Heavy and light chain swaps on an antibody Fv against ribosomal protein S5

The binder covers a mixed surface on the target: the edges of several strands, one face of a helix, and the loops between them. Much of it is small or apolar, broken up by aromatic rings, exposed backbone and a few charged side chains. The target is ribosomal protein S5 from Vandammella animalimorsus, a protein of the small ribosomal subunit; the stretch shown may be a single domain. All structures and all effects described here were computed from models of the interface, and nothing was measured at the bench.

Target: MGVTTIVQCKGRSYVTNSVGGQRARSTISACMAAARLGKKLLHKDFAGVQRIFDLDLPEHATRWEILSKGGAT

Starting design, heavy then light chain: VH: QVQLVQSGAEVKKPGASVKLSCKASGYTFRYDTIHWVRQAPGQSLEWLGWINSYNGKTQYSQKFQDRVTITRDTSARTSYMELSSLRSGDTAVYFCARYSLLGNIEALDYWGKGTLVTVSS VL: DIQMTQSPDSLAVSLGERATINCKSSQSLSLGGGRNSYLAWYQQKPGQPPKVLIYWGSIRASGVPDRFSASGSGTDFTLTISSLQAADVAVYYCHQYYSPRWTFGQGTKVEIK

Predicted starting complex, target first:
């Protein structure tokens, strides 16, 4: 399983948990917050984010996989 | 630029299977999910499922999960959708569409032109 | 699965007048506290694939005219065409991507009257 993050809505912002000493936020969407974190972690190797549906998450939270260009199934 | 090129029209008998293709060109490798959506003549859009181009994971519509299989060939940049046990109600145009994983747009922003599948007894 | 219900099924509106399309989901499409929803709107003209108009509940896609706007939260959503033009004759679909299994509304046909 690749790198993952959790995004929560706090006030008017979507905020990631801390991963690798980094965190990110967006006033637009949870997806953008996760993508900004991914860019901070992976820079030119950032290849996107995909939501992981997870019923065990707290209300108001979403989980995201951060994809790298070197990753494979 | 970005294009999703779909295979040609198919005519099938009830009980047969069909496998359609959707080739991606003009954009960078493995940063999307490919969705399959069908539309019977004069009817609403119906989502069938998606495949993640990056890792091959899929999600299927509950209605179709027993009959649909979505695959991809990474080297060919092509997604395939196979629908089995065809019946007359499966006559429709089958679209593929792209959803970007890059976090800049959260929509099916590019669509193929569709493939007509006709199932006649 | 999350059911998506549009109203009306068809709508006739005079040129230059406001067209309003409603979409209702069987479950909330919003994260709690967030203003935006996992909802998109598509326009489909005869013989063409759908074209995205609105995503994330209210954000216009690139190239979509200002007369298109969308609002709503929770389970109730609205697409508005503020001044209908001939080019806007189409079927409009709402679509949820909140759950793992995506669903579309049944569509609303907009015509000039």
């Amino acid at each position: 399983m690749g790198v993952t993050t959790i995004v929560q809505c706090k006030g008017r912002s979507y905020v990631t948990n801390s991963v690798g000493g980094q965190r990110a936020r967006s006033t637009i969407s949870a997806c953008m917050a996760a993508a900004r974190l991914g860019k901070k972690l992976l820079h030119k190797d950032f290849a996107g984010v995909q939501r992981i549906f997870d019923l065990d998450l707290p209300e108001h939270a979403t989980r995201w996989e951060i994809l790298s260009k070197g990753g494979a199934t | 630029q970005v294009q999703l090129v779909q295979s040609g029209a198919e005519v099938k008998k009830p009980g047969a299977s069909v496998k359609l293709s959707c080739k991606a060109s003009g954009y960078t490798f493995r940063y999307d999910t490919i969705h399959w959506v069908r539309q019977a003549p004069g009817q609403s859009l119906e989502w069938l499922g998606w495949i993640n181009s990056y890792n091959g994971k899929t999600q299927y519509s509950q209605k179709f999960q027993d009959r649909v299989t979505i695959t991809r060939d990474t080297s060919a940049r092509t997604s395939y959708m196979e629908l089995s046990s065809l019946r007359s109600g499966d006559t429709a145009v089958y679209f593929c569409a792209r959803y970007s994983l890059l976090g800049n747009i959260e929509a099916l922003d590019y669509w193929g032109k569709g493939t007509l599948v006709t199932v006649s007894s | 699965d999350i059911q998506m219900t549009q109203s009306p099924d068809s709508l006739a509106v005079s040129l230059g007048e406001r067209a309003t399309i409603n979409c209702k989901s069987s479950q909330s499409l919003s994260l709690g506290g967030g203003r935006n929803s996992y909802l998109a709107w598509y326009q489909q003209k005869p013989g063409q694939p759908p074209k995205v108009l609105i995503y994330w509940g209210s954000i216009r896609a690139s190239g979509v005219p200002d007369r298109f706007s969308a609002s709503g939260s929770g389970t109730d959503f609205t697409l508005t065409i503020s001044s209908l033009q001939a080019a806007d004759v189409a079927v409009y679909y709402c679509h949820q991507y909140y759950s793992p299994r995506w669903t579309f509304g049944q569509g609303t046909k907009v015509e000039i009257k």

Residues are numbered sequentially along each chain as shown, not by an antibody scheme. In the starting model, heavy Y31 lay against target A47 and K69, heavy W50 and N52 met target Q50, and heavy L101 paired backbone to backbone with target V49. On the light side, L31 covered target H60 and T62, W56 sat over target I28 and S29, and P100 rested on target F53. Each mutant below was built on the running best and compared with it.

1. The first mutant joined two heavy-chain swaps, N52→P in CDR-H2 and L102→V in CDR-H3. It was predicted to destabilize the complex, so the starting design stayed the running best. N52 had hydrogen-bonded to target Q50, while L102 only brushed target A35, F46, A47 and G48. The mutant's pose was too uncertain to read new contacts. Proline has no side-chain group to replace the asparagine's hydrogen bond, which may have contributed, but the two swaps were not separated.

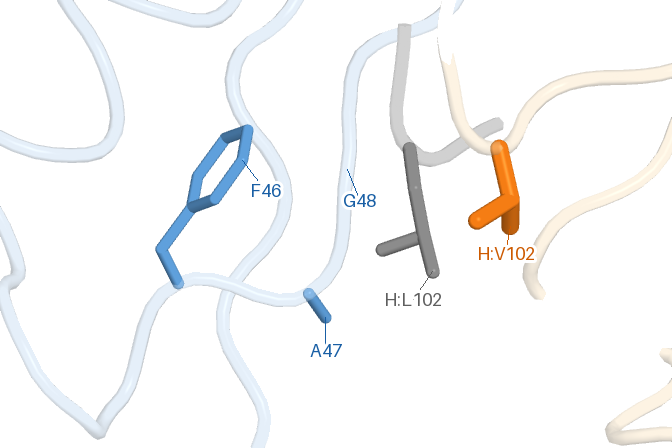
Heavy L102→V near target F46, A47 and G48, with the old side chain in gray, the new one in orange and target residues in blue. Each close-up shows one of several predicted models, with close polar atoms joined by dashes; some don't hold up in repeat predictions, and the text doesn't count them.

2. Three light-chain swaps came next: N36→Q and Y38→W in CDR-L1, and S58→Y in CDR-L2. Together they were predicted to boost binding, and this mutant became the running best. N36 had made only glancing contact with target Y14 and I28. Q36 lay against target Y14 and S29, formed a backbone hydrogen bond to Y14, and reached the backbone of A30 with its side chain. W38 settled on target R51 and W64, where Y38 had touched only lightly, and Y58 grazed target T27 and I28. Some older contacts disappeared, including heavy E106's hydrogen bond to target S29. Larger side chains probably filled the surface better, though the share of each swap is unknown.

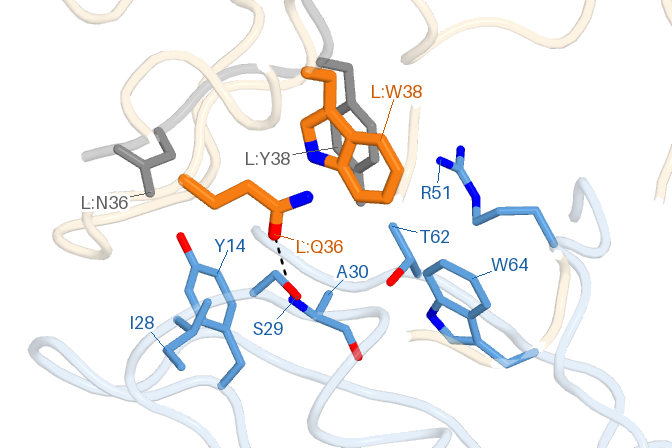
Light N36→Q and Y38→W beside target Y14, I28, S29, A30, R51, T62 and W64.

3. This mutant paired heavy S100→G in CDR-H3 with light Q36→I in CDR-L1. It was predicted to bind much more weakly, and the running best was kept. Heavy S100 had no lasting contact with the target, whereas light Q36 held target Y14, S29 and the backbone of A30. The model gave no dependable placement for either new residue. Isoleucine's side chain cannot hydrogen-bond, so losing the link to A30 is a plausible cause, but the glycine swap clouds the reading.

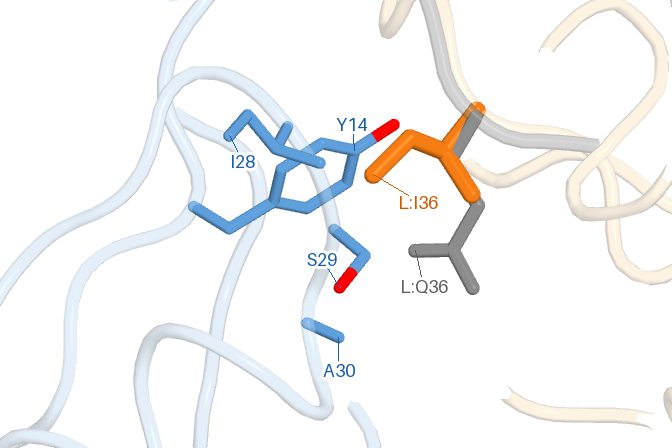
Light Q36→I, laid onto the earlier design's pose, with target Y14, I28, S29 and A30.

4. Heavy L102→V in CDR-H3 was tried again, now with light P100→N in CDR-L3. The pair was predicted to destabilize the complex strongly and was not carried forward. In the running best, L102 lay on target A47 and P100 on target F53; neither replacement could be placed with confidence. Asparagine is more polar than proline and may suit the ring of F53 less well, but the result belongs to the pair.

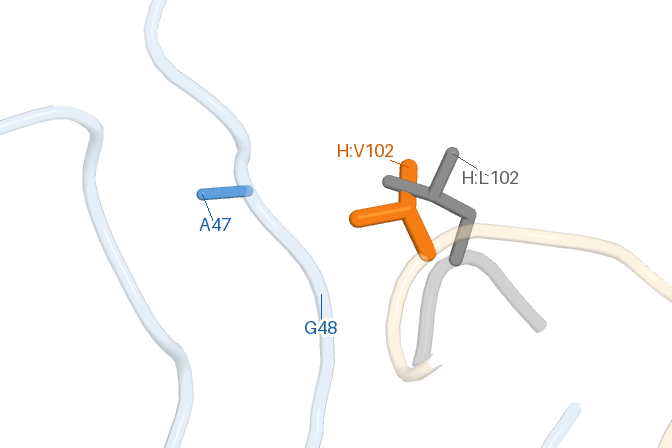
Heavy L102→V with target A47 and G48.

5. A single heavy-chain swap followed, N55→H in CDR-H2. It was predicted to diminish binding, leaving the running best in place. N55 had only skimmed target Q50, while H55 formed a hydrogen bond to it. The contacts therefore do not explain the loss: on paper the histidine gained something.

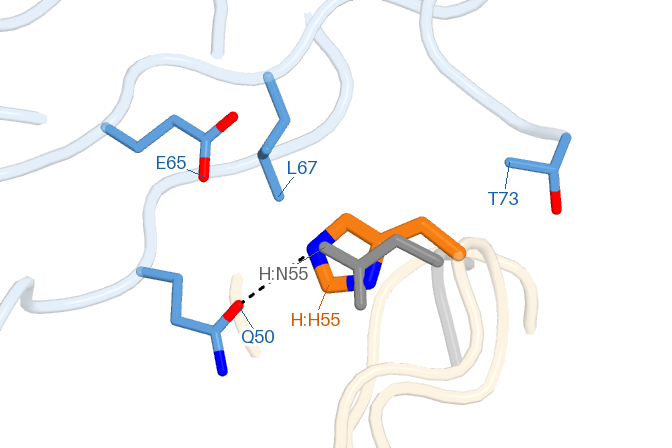
Heavy N55→H with target Q50, E65, L67 and T73.

6. Three swaps were combined here: heavy R30→L and Y31→Q, both in CDR-H1, and light G34→V in CDR-L1. The mutant was expected to hurt binding badly, and it was dropped. Heavy R30 had rested on target A72, and heavy Y31 on target A47 and K69. Light G34 passed close to target C9, G11, R12 and Y14. No reliable new contacts could be read. Glutamine lacks tyrosine's aromatic ring, which may have weakened the cover over A47 and K69, but any of the three swaps could be responsible.

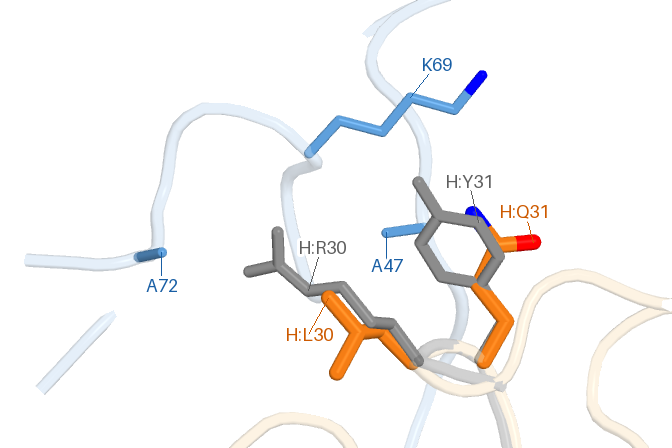
Heavy Y31→Q and R30→L, laid onto the earlier design's pose, with target A47, K69 and A72.

7. Heavy E106→N in CDR-H3 was joined to light R35→S in CDR-L1. This mutant was predicted to bind more weakly, so the running best did not change. E106 had lain against target C31, and R35 had formed a backbone hydrogen bond to target Y14. The new pose was not trustworthy at either site. Both swaps gave up a longer side chain for a shorter one, which may have thinned the contact, though the two effects cannot be told apart.

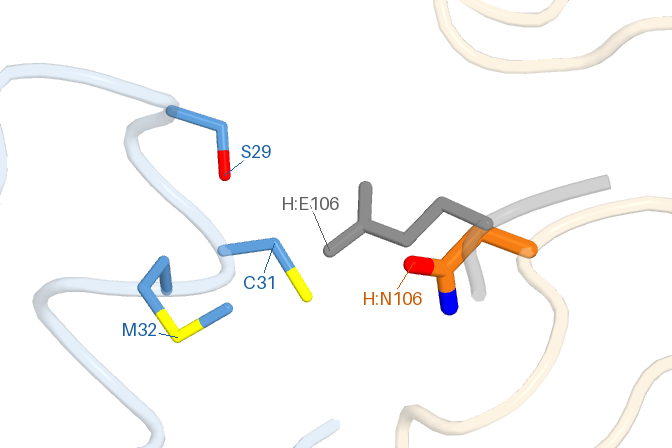
Heavy E106→N with target S29, C31 and M32.

8. Three light-chain swaps went in together, G33→Y in CDR-L1 and Y97→W and Y98→Q in CDR-L3. They were predicted to destabilize the complex strongly, and none was kept. G33 had skirted target C9, G11 and R12, Y97 had grazed target R51, and Y98 had bonded to R51 through its backbone. None of the new side chains was placed confidently. A bulky tyrosine where glycine sat close to the target could well have clashed, but the trial cannot single it out.

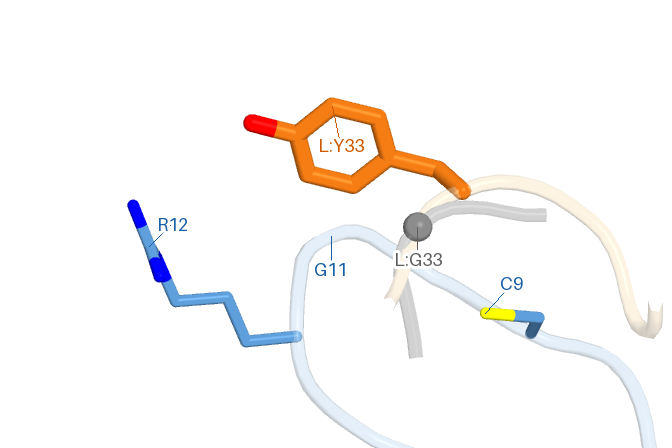
Light G33→Y with target C9, G11 and R12.

9. This mutant carried heavy L102→K in CDR-H3 and light L31→V in CDR-L1. Binding was predicted to fall sharply, and the running best stood. L102 had covered target A47, and L31 had covered target H60. The model could not settle the replacements. Lysine puts a charge where an apolar side chain had met an alanine, a likely penalty, while valine offers less surface than leucine; the blame remains shared.

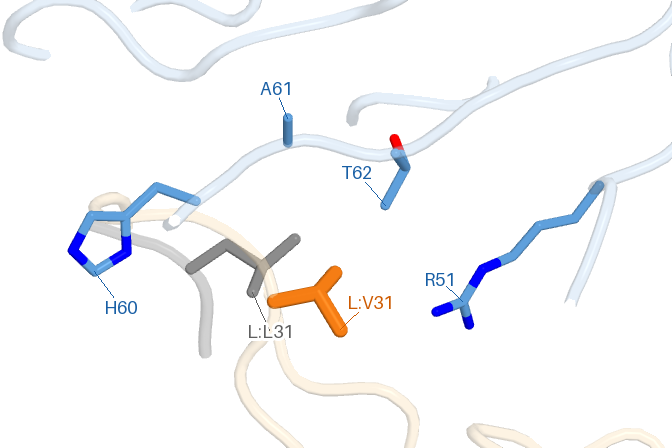
Light L31→V with target R51, H60, A61 and T62.

10. Heavy Y54→F in CDR-H2 was combined with light P100→N in CDR-L3. The result was expected to hurt binding severely and was set aside. Y54 had lain on target L67 and A72 while its side chain hydrogen-bonded to the backbone of S68 and A72; P100 still sat on target F53. No firm contacts could be assigned to the mutant. Phenylalanine cannot make those hydrogen bonds, but with P100 also changed, their importance stayed open.

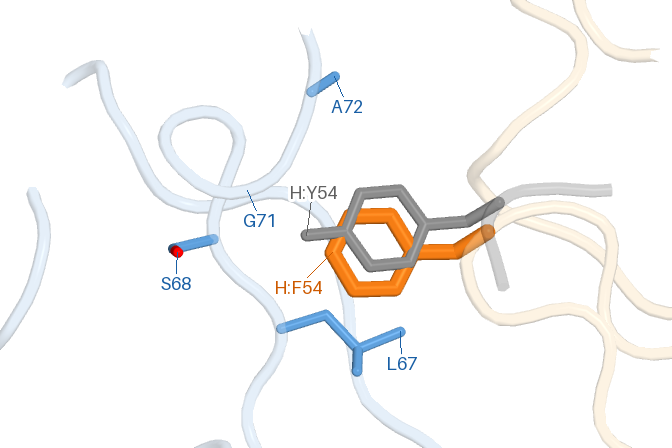
Heavy Y54→F with target L67, S68, G71 and A72.

11. One light-chain swap was made on its own, Y98→N in CDR-L3. It was predicted to stabilize the complex by a large margin and became the running best. Y98 had reached target R51 only through a backbone hydrogen bond; N98 bonded to R51 with its side chain instead. Light L31 also came to rest on target A61, while heavy L102 lost its hold on A47. A compact polar side chain probably suits the charged arginine better than the larger tyrosine did.

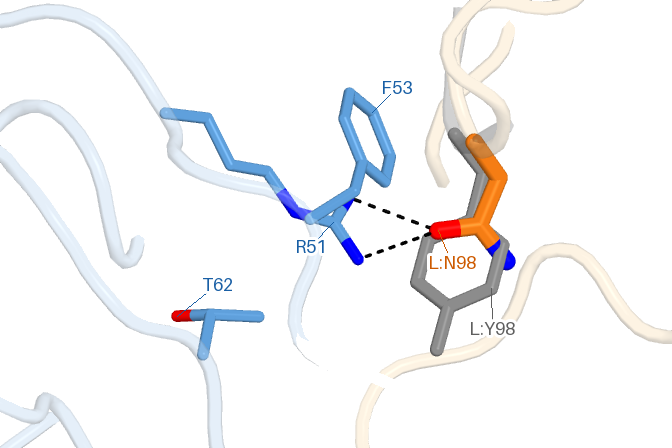
Light Y98→N with target R51, F53 and T62.

12. The next mutant had a single heavy-chain swap, Y54→D in CDR-H2. It was predicted to bind far more weakly, and the running best was retained. Y54 had hydrogen-bonded to the backbone of target S68, whereas D54 kept no lasting contact. Light L31 gained a backbone hydrogen bond to target Y14 but lost its packing on A61. A short, charged side chain is probably a poor match for the apolar L67 and A72 nearby.

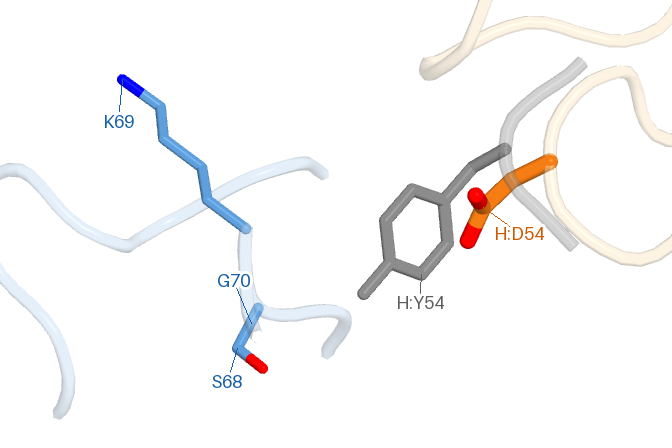
Heavy Y54→D with target S68, K69 and G70.

13. Two heavy-chain swaps were paired, Y54→L in CDR-H2 and Y99→F in CDR-H3. The pair was predicted to stabilize the complex, and it became the running best. L54 gave up the tyrosine's hydrogen bond to the backbone of target S68 but nestled against L67 and A72. Residue 99 had no steady target contact before or after. Elsewhere, heavy W50 lay on target Q50, light L31 on C9 and light W38 on A30. An apolar side chain meeting apolar neighbors is the likely gain, although F99 was never tested alone.

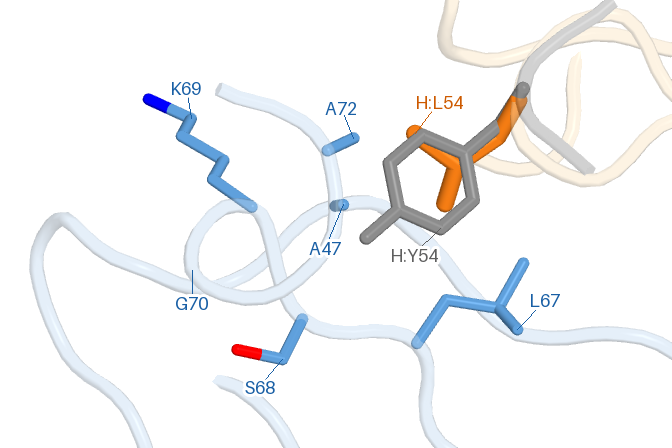
Heavy Y54→L with target A47, L67, S68, K69, G70 and A72.

14. Heavy E106→S in CDR-H3 was tested alone. It was predicted to diminish binding, and the running best was unchanged. E106 had lain against target C31, which S106 hardly reached. Light W38 and W56 picked up contacts with target W64 and C31, but light L31 lost C9 and A61, and W38 lost A30. The serine is probably too small to cover what the glutamate did.

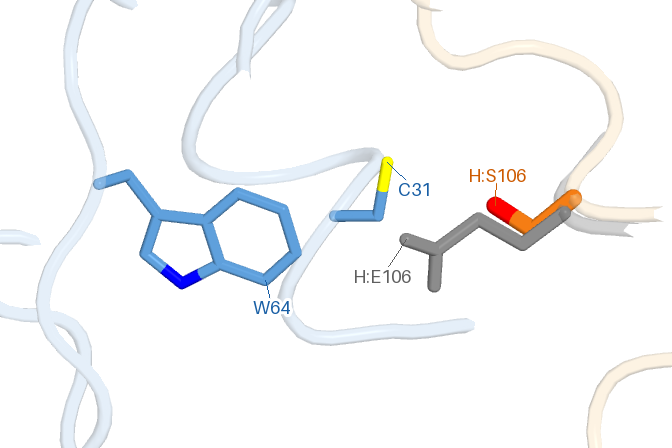
Heavy E106→S with target C31 and W64.

15. Heavy G103→R in CDR-H3 was combined with light Q36→W in CDR-L1. The mutant was predicted to destabilize the complex strongly, so it was not adopted. G103 had skimmed target C31, M32 and A35, and Q36 still held Y14, S29 and the backbone of A30. No dependable pose emerged. Arginine is far bulkier than glycine, and tryptophan cannot copy glutamine's amide; either could be at fault.

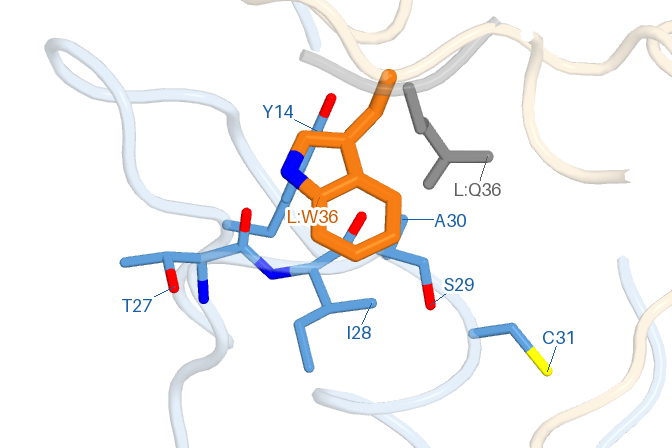
Light Q36→W, laid onto the earlier design's pose, with target Y14, T27, I28, S29, A30 and C31.

16. The last mutant had one light-chain swap, P100→L in CDR-L3. It was expected to hurt binding greatly, and the running best held. L100 still lay on target F53, as P100 had. Farther away, heavy R30 lost its hydrogen bond to the backbone of target K69, and light L31 lost its packing on C9 and H60. The local contact does not explain the drop; proline's rigidity may help hold the loop, but that is a guess.

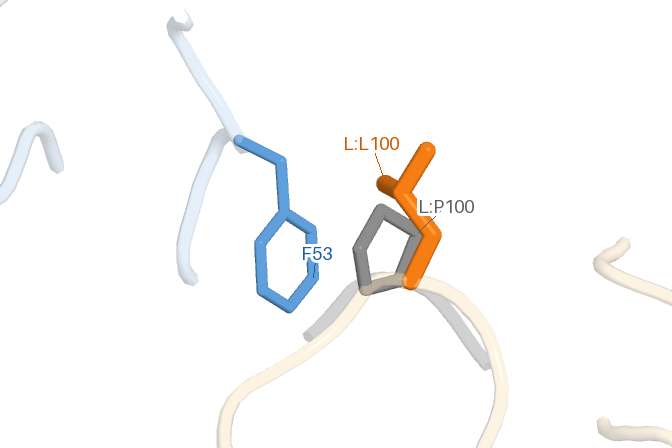
Light P100→L with target F53.

The overall best was therefore the mutant from paragraph 13, predicted to bind far more tightly than the starting design. It carries light Q36, W38, Y58 and N98, and heavy L54 and F99.

Final design, heavy then light chain: VH: QVQLVQSGAEVKKPGASVKLSCKASGYTFRYDTIHWVRQAPGQSLEWLGWINSLNGKTQYSQKFQDRVTITRDTSARTSYMELSSLRSGDTAVYFCARFSLLGNIEALDYWGKGTLVTVSS VL: DIQMTQSPDSLAVSLGERATINCKSSQSLSLGGGRQSWLAWYQQKPGQPPKVLIYWGYIRASGVPDRFSASGSGTDFTLTISSLQAADVAVYYCHQYNSPRWTFGQGTKVEIK

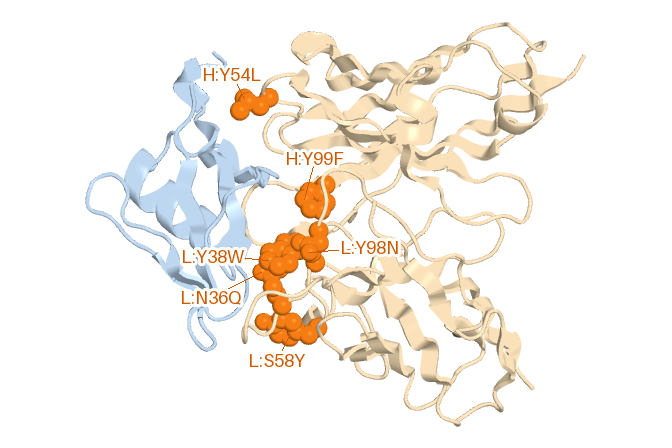
The whole final complex, with the target in pale blue, the binder in pale orange, and side chains that differ from the start shown as orange spheres.

What this target wants from a binder, as far as the predictions go, is close apolar cover with a few well-placed polar contacts. At heavy 54 they favor leucine against target L67 and A72, and count clearly against aspartate; phenylalanine was never judged alone. At light 98 they favor asparagine, which bonds to target R51. Glutamine failed there only in company with two other swaps. Light P100, over target F53, looks best left alone: leucine failed by itself, and asparagine failed in two pairings.

Heavy E106 is worth keeping beside target C31, since serine alone weakened the prediction. Heavy N55 also seems better unchanged, for reasons the contacts do not show. Light Q36, with its polar reach to the backbone of A30, and the broad W38 arrived together with Y58, so their separate worth is unproven, though both mutants that replaced Q36 did badly.

Other advice is more tentative because the swaps were mixed: keep an aromatic at heavy 31 over target A47 and K69, keep leucine at light 31 near H60 and A61, and be wary of bulk at light G33 and G34 or heavy G103. In the final model, heavy K57 also forms a salt bridge with target E65, a contact no mutant tested.